# Editing an antibody Fv against a bacterial DUF1653 domain-containing protein

The target is a bacterial DUF1653 domain-containing protein: MAYMHKNSKGESYYLHGRMVTLRGGLKLKIFYFARKPKGKDEIEAIPDGYKVVENKRTGLPMLKKAK

The starting Fv, with VH and VL each numbered sequentially: VH: QVQLVQSGAEVKKPGSSVKVSCKASGGTLDIYIVGWVRQAPGQGLEWVGSVSQLLDLTNYARKFQGRVTITADKSSNIAYMELTSLRFEDTAVYYCARGPEPTPDDPTYYSPGGMDVWGQGTTVTVSS VL: QSALTQPPSASGSPGQSVTISCTGTYNDVELINYVSWYQQHAGKVPKLMIFEVSKRPSGVPDRFSGSKSGNTASLTVSGLQAEDEADYYCSSSPDPRSPPVFGGGTKLTVL

The predicted pose of the binder on its target:
């Protein structure tokens, strides 16, 4: 079950993660918040060391390192 | 390494529509923000809009709302921009562009980066 | 007009430094935090010179630098060379839900 963040505008966002292959063949896990659970790539909890912040203009959630 | 190749030039009548394609080679579009930018003769750069397949989000500049549709086809690695109800003022070079690769420093990949890969441009001429 | 304002022209002599400003509206300071700069020579496609205010893509000379102060982002071109003569655009696309914007452009002349 994807972690859900409800933003300041009352909109629900669901955390996802995916491994991607970068230039040179290196692999990196990226995260994204989608408006609906996609049934794949879903992540149940915020990764350790991170917190959710919102873009103040749009309410779009992002992960940032926790202080 | 990654290249964006756009469809060829088009001459259109006012009131018609145009659909410009943008195909990636040497890389993919599926996780990237793809933007569309136009430049009328002798004028500056102007955003038309953008699409993120990853987020299922599309964003259009206000002046194009209701006349533009931007899509991407994940299976073919092609993005499209369709502009309807063409006017003489829509004569321009239309570019597609792709955002930068993700980095470990920004774990949420809709981080605002610039457009670092550009198509060659597609000239659309609207004339009677 | 545009939410990002640039001077229409700038100039400098070879070897000098020139700074081009990009000022956002006071009511939307988020635009300045996500500024990119593009160089466009006549008849060519735009080239990304700076992104996220001050980051330089691989292959861009370090004499191109970006900064911000208050509601203004700046592109500084040091050690001006003839090939720096071009149009320069600032742009912001803060996230995929925000309308992206360009500044009006600045024509840089090398005297």
């Amino acid at each position: 079950m994807a972690y859900m963040h409800k933003n300041s505008k009352g909109e629900s966002y669901y955390l996802h993660g995916r491994m991607v292959t970068l230039r040179g063949g290196l692999k990196l896990k990226i995260f994204y918040f989608a408006r609906k659970p996609k049934g794949k790539d879903e992540i149940e909890a915020i990764p350790d060391g991170y917190k959710v912040v919102e873009n103040k203009r749009t309410g779009l959630p992002m992960l940032k390192k926790a202080k | 390494q990654v290249q964006l190749v756009q469809s060829g030039a088009e001459v259109k009548k006012p009131g018609s529509s145009v659909k410009v394609s943008c195909k990636a080679s040497g890389g993919t579009l599926d996780i990237y923000i793809v933007g569309w930018v136009r430049q009328a003769p002798g004028q500056g750069l102007e955003w038309v809009g953008s699409v993120s397949q990853l987020l299922d989000l599309t964003n259009y500049a206000r002046k194009f709302q209701g006349r533009v549709t931007i899509t991407a086809d994940k299976s073919s690695n092609i993005a499209y921009m369709e502009l309807t109800s063409l006017r003489f003022e829509d004569t321009a070079v239309y570019y597609c562009a792709r955002g930068p690769e993700p980095t470990p420093d920004d774990p949420t990949y809709y981080s605002p980066g610039g457009m670092d890969v550009w198509g060659q441009g597609t000239t659309v001429t609207v004339s009677s | 007009q545009s939410a990002l304002t640039q001077p229409p022209s700038a100039s400098g002599s070879p070897g000098q430094s020139v700074t081009i400003s990009c000022t956002g509206t006071y009511n939307d300071v988020e635009l300045i935090n996500y500024v990119s700069w593009y160089q466009q020579h006549a008849g060519k496609v735009p080239k990304l010179m700076i992104f996220e205010v001050s980051k330089r893509p691989s292959g861009v000379p370090d004499r191109f630098s970006g900064s911000k102060s208050g509601n203004t982002a700046s592109l500084t071109v040091s050690g001006l060379q003839a090939e720096d003569e071009a149009d320069y655009y600032c742009s912001s696309s803060p996230d995929p839900r925000s309308p992206p914007v360009f500044g009006g452009g600045t024509k840089l002349t090398v005297l």

All structures and binding outcomes here are computed predictions, not measurements.

## Mutant 1: VH I31V, L55S and Y109H

In the starting design, our first template, VH Ile31 rests against target Val20 and Ile30, VH Leu55 lies on target Tyr32, and VH Tyr109 pairs backbones with target Phe31. Were the binder to take on these edits, the predicted result would be better binding, so this becomes the template.

VH Val31 and His109 preserve the old contacts, while VH Ser55 only grazes the target. Elsewhere, VH Pro107 reaches target Leu63 and VH Asp116 forms a salt bridge with target Arg23. These additions may explain the gain, but no single edit can be credited.

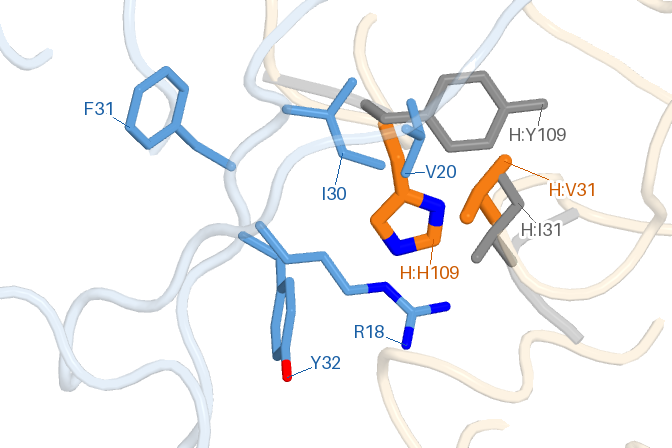
VH I31V and Y109H near target Val20, Ile30 and Phe31, with old side chains gray, new ones orange and target residues blue. Dashes in these pictures mark polar contacts in a single prediction; the text goes by what most predictions agree on, which may be fewer bonds.

## Mutant 2: VL L31F, Y34H and D95T

VL Leu31 and Tyr34 brush the target around Arg57, and VL Asp95 hydrogen-bonds to target Thr58. Predicted affinity shows a steep decline from the template, which stays.

The mutant cannot be placed reliably on the target, so its contacts offer no explanation.

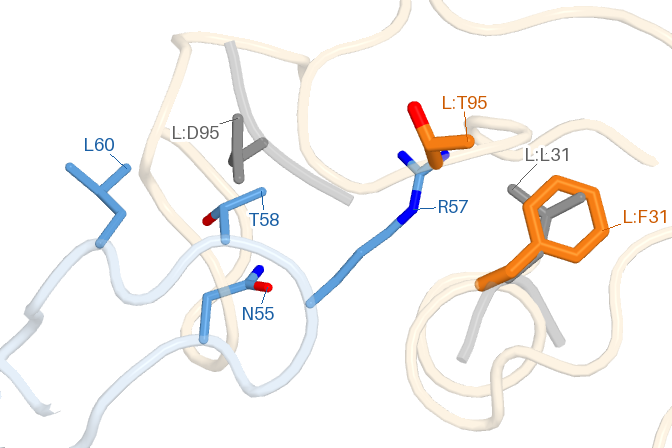
VL D95T and L31F, overlaid on the template's pose, near target Asn55, Arg57 and Thr58.

## Mutant 3: VH L54Q and Y110F, VL Y34S

VH Leu54 and Tyr110 both lean on target Tyr32. VH Tyr110 also meets target Leu60 and hydrogen-bonds to the target backbone at Phe33 and Pro61, while VL Tyr34 makes only glancing contact. Honestly, this mutant looks like a large step backward in the prediction, and is dropped.

VH Gln54 adds a hydrogen bond to target Tyr32, but VH Phe110 loses both of its bonds and VL Ser34 has no stable contact. The missing hydroxyl at VH 110 is a plausible cause.

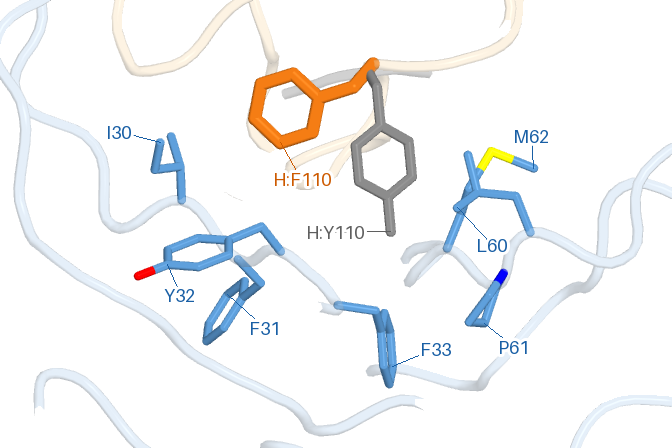
VH Y110F among target Tyr32, Phe33, Leu60 and Pro61.

## Mutant 4: VH D106P and Y110F, VL Y34N

VH Asp106, which forms a salt bridge with target Lys64, changes along with the same two tyrosines. When binding is modelled, the result is a loss relative to the template, which is retained.

VH Pro106 and VL Asn34 hold no lasting contacts, VH Phe110 merely skims target Ile30, and backbone bonds to target Tyr50 and Lys65 disappear. Proline removes a charge and probably also distorts CDR-H3, the third VH binding loop.

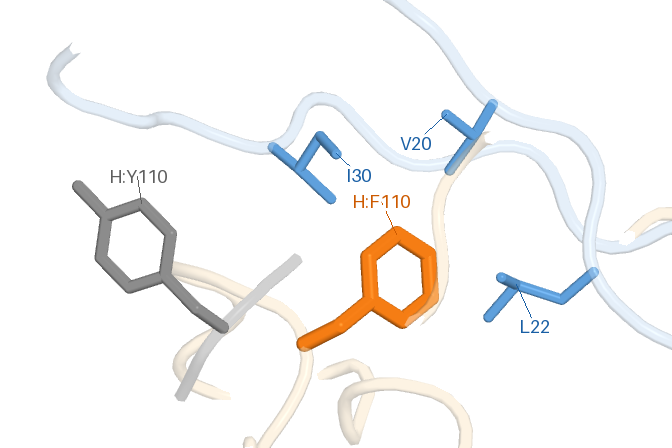
VH Y110F, with the template overlaid on the mutant's pose, near target Val20, Leu22 and Ile30.

## Mutant 5: VH D30E and S55L

VH Asp30 pairs with the charge of target Arg18, and VH Ser55 scarcely reaches target Tyr32 and Lys38. Carrying these edits, the binder is predicted to interact more strongly than the template, and replaces it.

VH Glu30 keeps the salt bridge, and the restored VH Leu55 covers target Tyr32 and Ala34. That nonpolar patch probably suits leucine better than serine, so mutant 1 may have improved despite L55S.

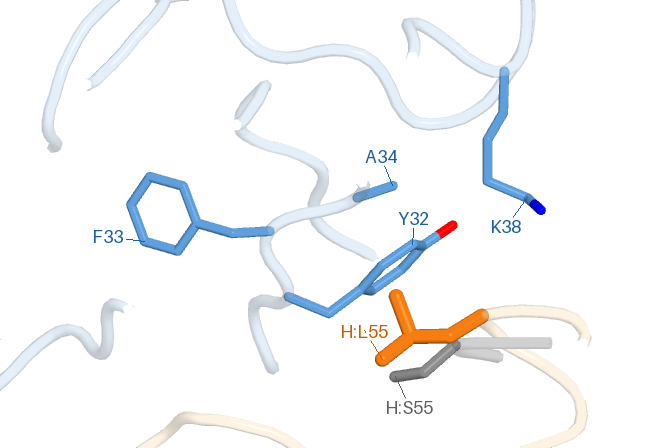
VH S55L beside target Tyr32, Ala34 and Lys38.

## Mutant 6: VH D106S and P107S

VH Asp106 holds target Lys64. VH Pro107 nestles against target Phe31, Tyr50 and Leu63, and shares a backbone hydrogen bond with that phenylalanine. Predicted binding with the two serines worsens sharply, so neither is kept.

Both make only faint contact, and neighboring bonds to target Leu63 and Lys65 vanish. Serine supplies neither aspartate's charge nor proline's rigid nonpolar ring, which likely loosens the whole stretch.

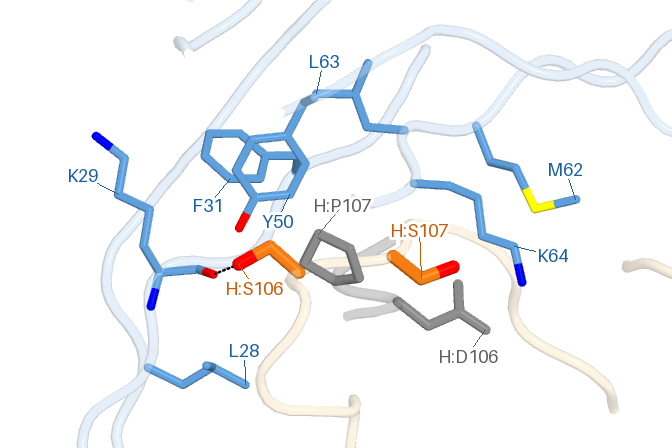
VH P107S and D106S near target Phe31, Tyr50, Leu63 and Lys64.

## Mutant 7: VH L55V and T108R, VL L31Y

VH Leu55 covers target Tyr32 and Ala34, and VL Leu31 touches target Arg57. VH Thr108 sits on target Met62 and hydrogen-bonds to the target backbone at Leu63. Were the binder to adopt these edits, the expected result would be a large loss of binding. The template stands.

VL Tyr31 keeps its contact, but VH Val55 misses target Ala34, VH Arg108 makes only marginal contact, and links to target Lys64 and Lys65 break. Arginine may fit poorly where a small hydrogen-bonding residue sat.

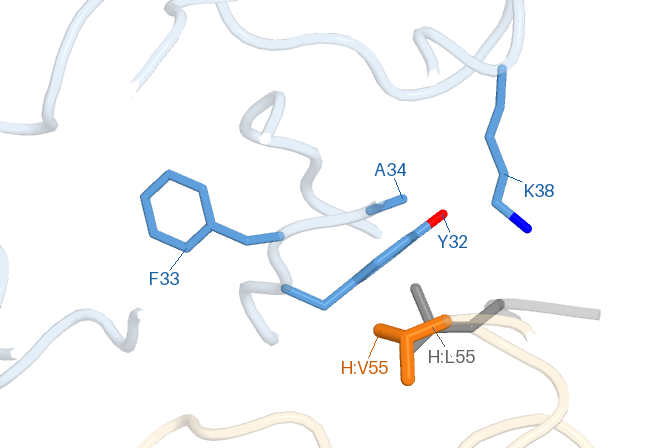
VH L55V beside target Tyr32 and Ala34.

## Mutant 8: VH L54I and D116K

VH Leu54 contacts target Tyr32 and bonds through its backbone to target Lys38. VH Asp116 has no stable partner in this template. Computed affinity shows no real departure from the template, which remains.

VH Ile54 keeps the packing without the hydrogen bond, and VH Lys116 stays unengaged. Preserved hydrophobic contact, and a charge reversal at an idle position, may explain the tolerance.

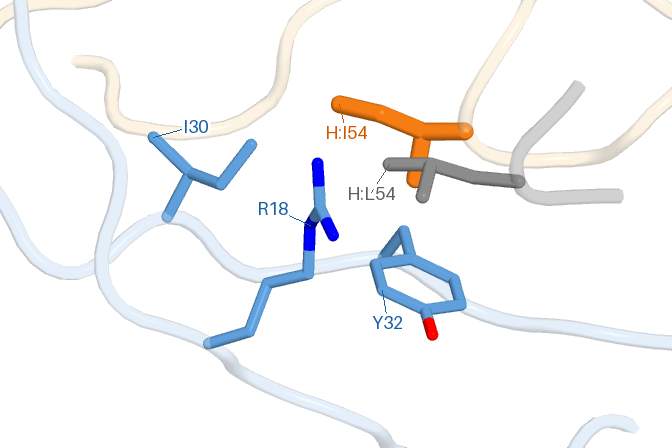
VH L54I near target Arg18, Ile30 and Tyr32.

## Mutant 9: VH V31Q, L55P and T108I

VH Val31 touches target Val20 and Ile30, VH Leu55 meets target Tyr32 and Ala34, and VH Thr108 engages target Met62 and Leu63. Frankly, the prediction makes this look like a major setback, and the edits are discarded.

VH Pro55 retains its packing, but VH Gln31 loses target Ile30. VH Ile108 still touches target Met62 without bonding to target Leu63. Isoleucine is branched like threonine but has no hydroxyl, which may be part of the cost.

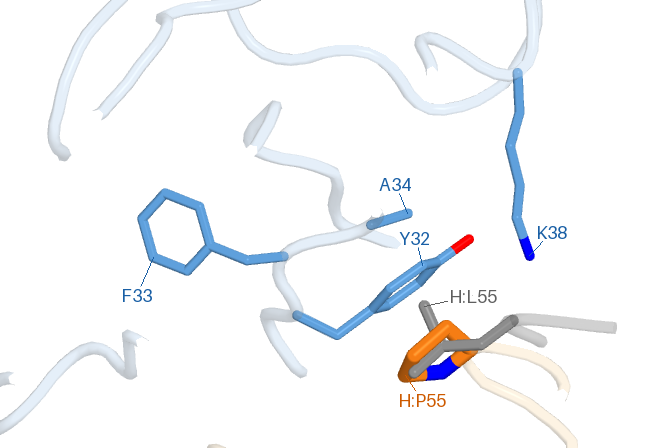
VH L55P beside target Tyr32 and Ala34.

## Mutant 10: VH D105H and P107L

VH Asp105 pairs backbones with target Lys65, as VH Pro107 does with target Phe31. Modelled binding for this mutant shows a heavy loss relative to the template, which is unchanged.

The pose shifts. VH Leu107 keeps proline's packing partners and VH His105 bonds to target Tyr50, but both backbone pairings and the salt bridge to target Lys64 are gone. Hydrophobic contact seems insufficient without the loop's original shape.

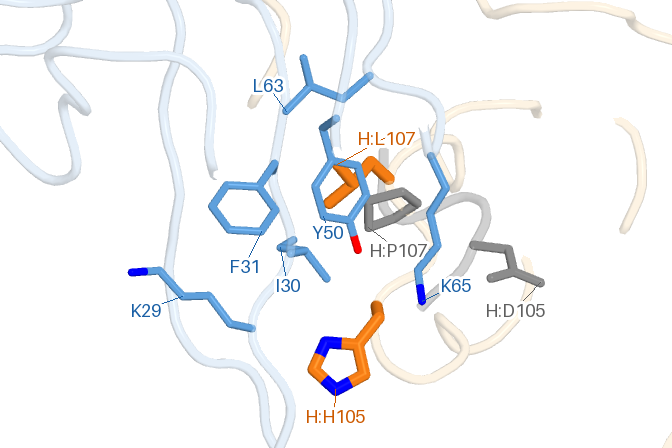
VH P107L and D105H near target Phe31, Tyr50, Leu63 and Lys65.

## Mutant 11: VH P104V and H109Y

VH Pro104 touches target Leu28 and bonds through its backbone to target Tyr50, while VH His109 pairs backbones with target Phe31. With these edits, the binder forms a stronger predicted interaction and becomes the template.

Both hydrogen bonds survive. VH Val104 now lies against target Lys65 instead of Leu28, and the restored VH Tyr109 meets target Tyr32. New packing over intact backbone bonds probably helps, though the two edits cannot be separated.

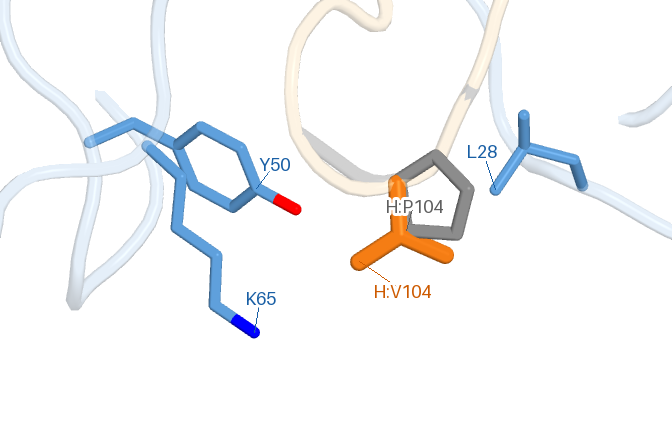
VH P104V among target Leu28, Tyr50 and Lys65.

## Mutant 12: VL Y34D and S98G

VL Tyr34 now rests on target Asn55 and bonds to the target backbone at Lys56. VL Ser98 hydrogen-bonds to target Arg57. Expected binding with these edits worsens greatly, and the template stays.

Neither replacement holds a contact, and VL Asp28 and Leu31 stop packing against target Arg57. The smaller residues probably cannot reach this target loop, even though aspartate complements its positive charge.

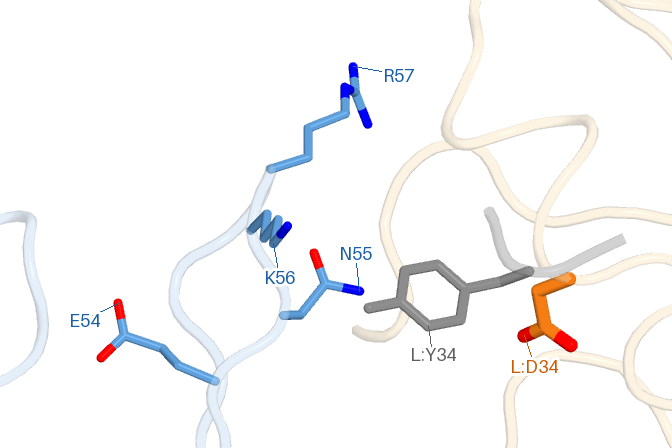
VL Y34D beside target Asn55, Lys56 and Arg57.

## Mutant 13: VH L54Y and R98W, VL R97H

VH Leu54 lies on target Tyr32, and VH Arg98 sits near the similarly charged target Arg23. VL Arg97 forms a salt bridge with target Glu11, hydrogen-bonds to target Tyr13 and Thr58, and touches target Leu60. Predicted affinity falls far below the template's, so the edits are left behind.

No trustworthy pose emerges. Histidine may be too short to replace the VL arginine's network, but either bulky VH edit could also be responsible.

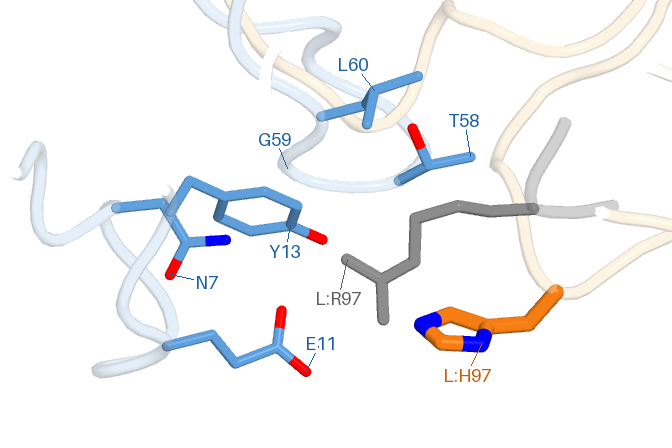
VL R97H, overlaid on the template's pose, near target Glu11, Tyr13, Thr58 and Leu60.

## Mutant 14: VH T108L and D116E

VH Thr108 engages target Met62 and Leu63, and VH Asp116 again forms a salt bridge with target Arg23. Honestly, this mutant looks much weaker in the model, and is not kept.

VH Glu116 preserves the salt bridge. VH Leu108 keeps its packing but loses the bond to target Leu63, and its neighbors give up contacts with target Phe31 and Tyr32. All three replacements of VH Thr108 lose that bond, which suggests its hydroxyl matters.

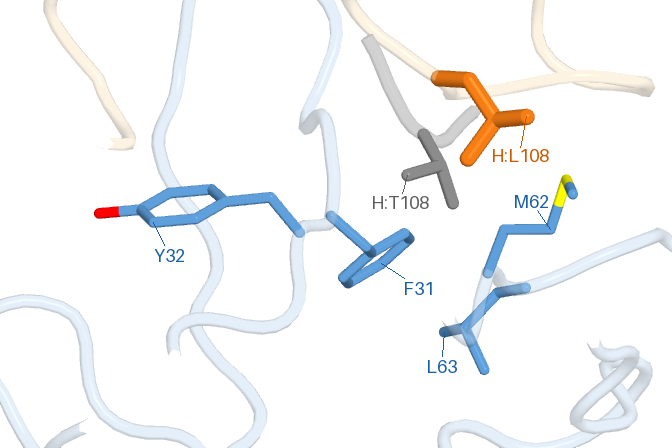
VH T108L near target Phe31, Met62 and Leu63.

## Mutant 15: VH P107S and S111G

VH Pro107 fits against target Phe31, Tyr50 and Leu63, while VH Ser111 just brushes target Met62. Carrying these edits, the binder forms a far weaker predicted interaction than the template, which stands.

VH Ser107 holds target Phe31 and adds a bond to the target backbone at Lys29, but loses the other two partners. VH Gly111 has no stable contact. The extra bond apparently cannot offset reduced packing and a presumably floppier loop.

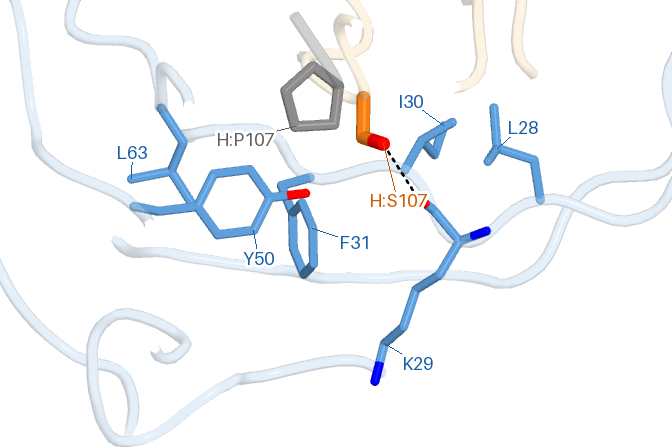
VH P107S among target Lys29, Phe31, Tyr50 and Leu63.

## The resulting design and what the target wants

The best design is mutant 11: VH: QVQLVQSGAEVKKPGSSVKVSCKASGGTLEVYIVGWVRQAPGQGLEWVGSVSQLLDLTNYARKFQGRVTITADKSSNIAYMELTSLRFEDTAVYYCARGPEPTVDDPTYYSPGGMDVWGQGTTVTVSS VL: QSALTQPPSASGSPGQSVTISCTGTYNDVELINYVSWYQQHAGKVPKLMIFEVSKRPSGVPDRFSGSKSGNTASLTVSGLQAEDEADYYCSSSPDPRSPPVFGGGTKLTVL

It is predicted to bind far better than the start, with a confidently modelled interface. It differs only by VH D30E, I31V and P104V, since VH Leu55 and Tyr109 have been restored.

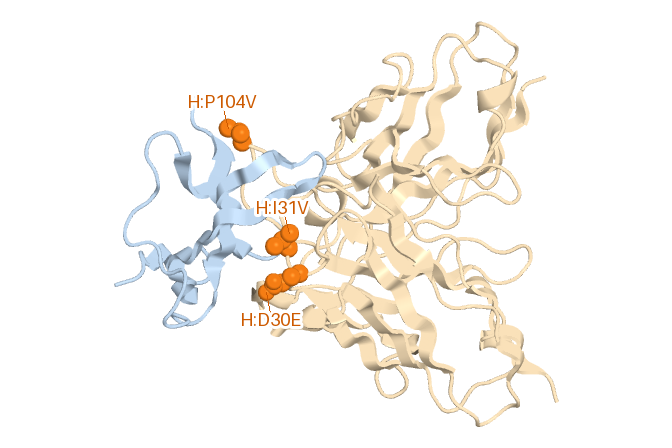
The whole final complex, with the target pale blue, the binder pale orange and side chains that differ from the start as orange spheres.

The predictions favor a CDR-H3 that hydrogen-bonds to the backbone of the target's strands. Its apparent needs are an acid at VH 106 for target Lys64, proline at VH 107 against target Phe31, Tyr50 and Leu63, and the hydroxyl-bearing VH Thr108 and Tyr110.

Around that core, they favor aliphatic side chains at VH 31, 54, 55 and 104, and an acid at VH 30 facing target Arg18. They also favor keeping VL Tyr34, Asp95, Arg97 and Ser98, whose polar groups bond to the target from Asn55 to Thr58.

Because every mutant combines edits, these assignments are inferences. Still, the predictions argue against removing those hydroxyls, replacing VH Pro107 or shortening the VL contacts, and for modest changes that add packing while leaving the backbone bonds intact.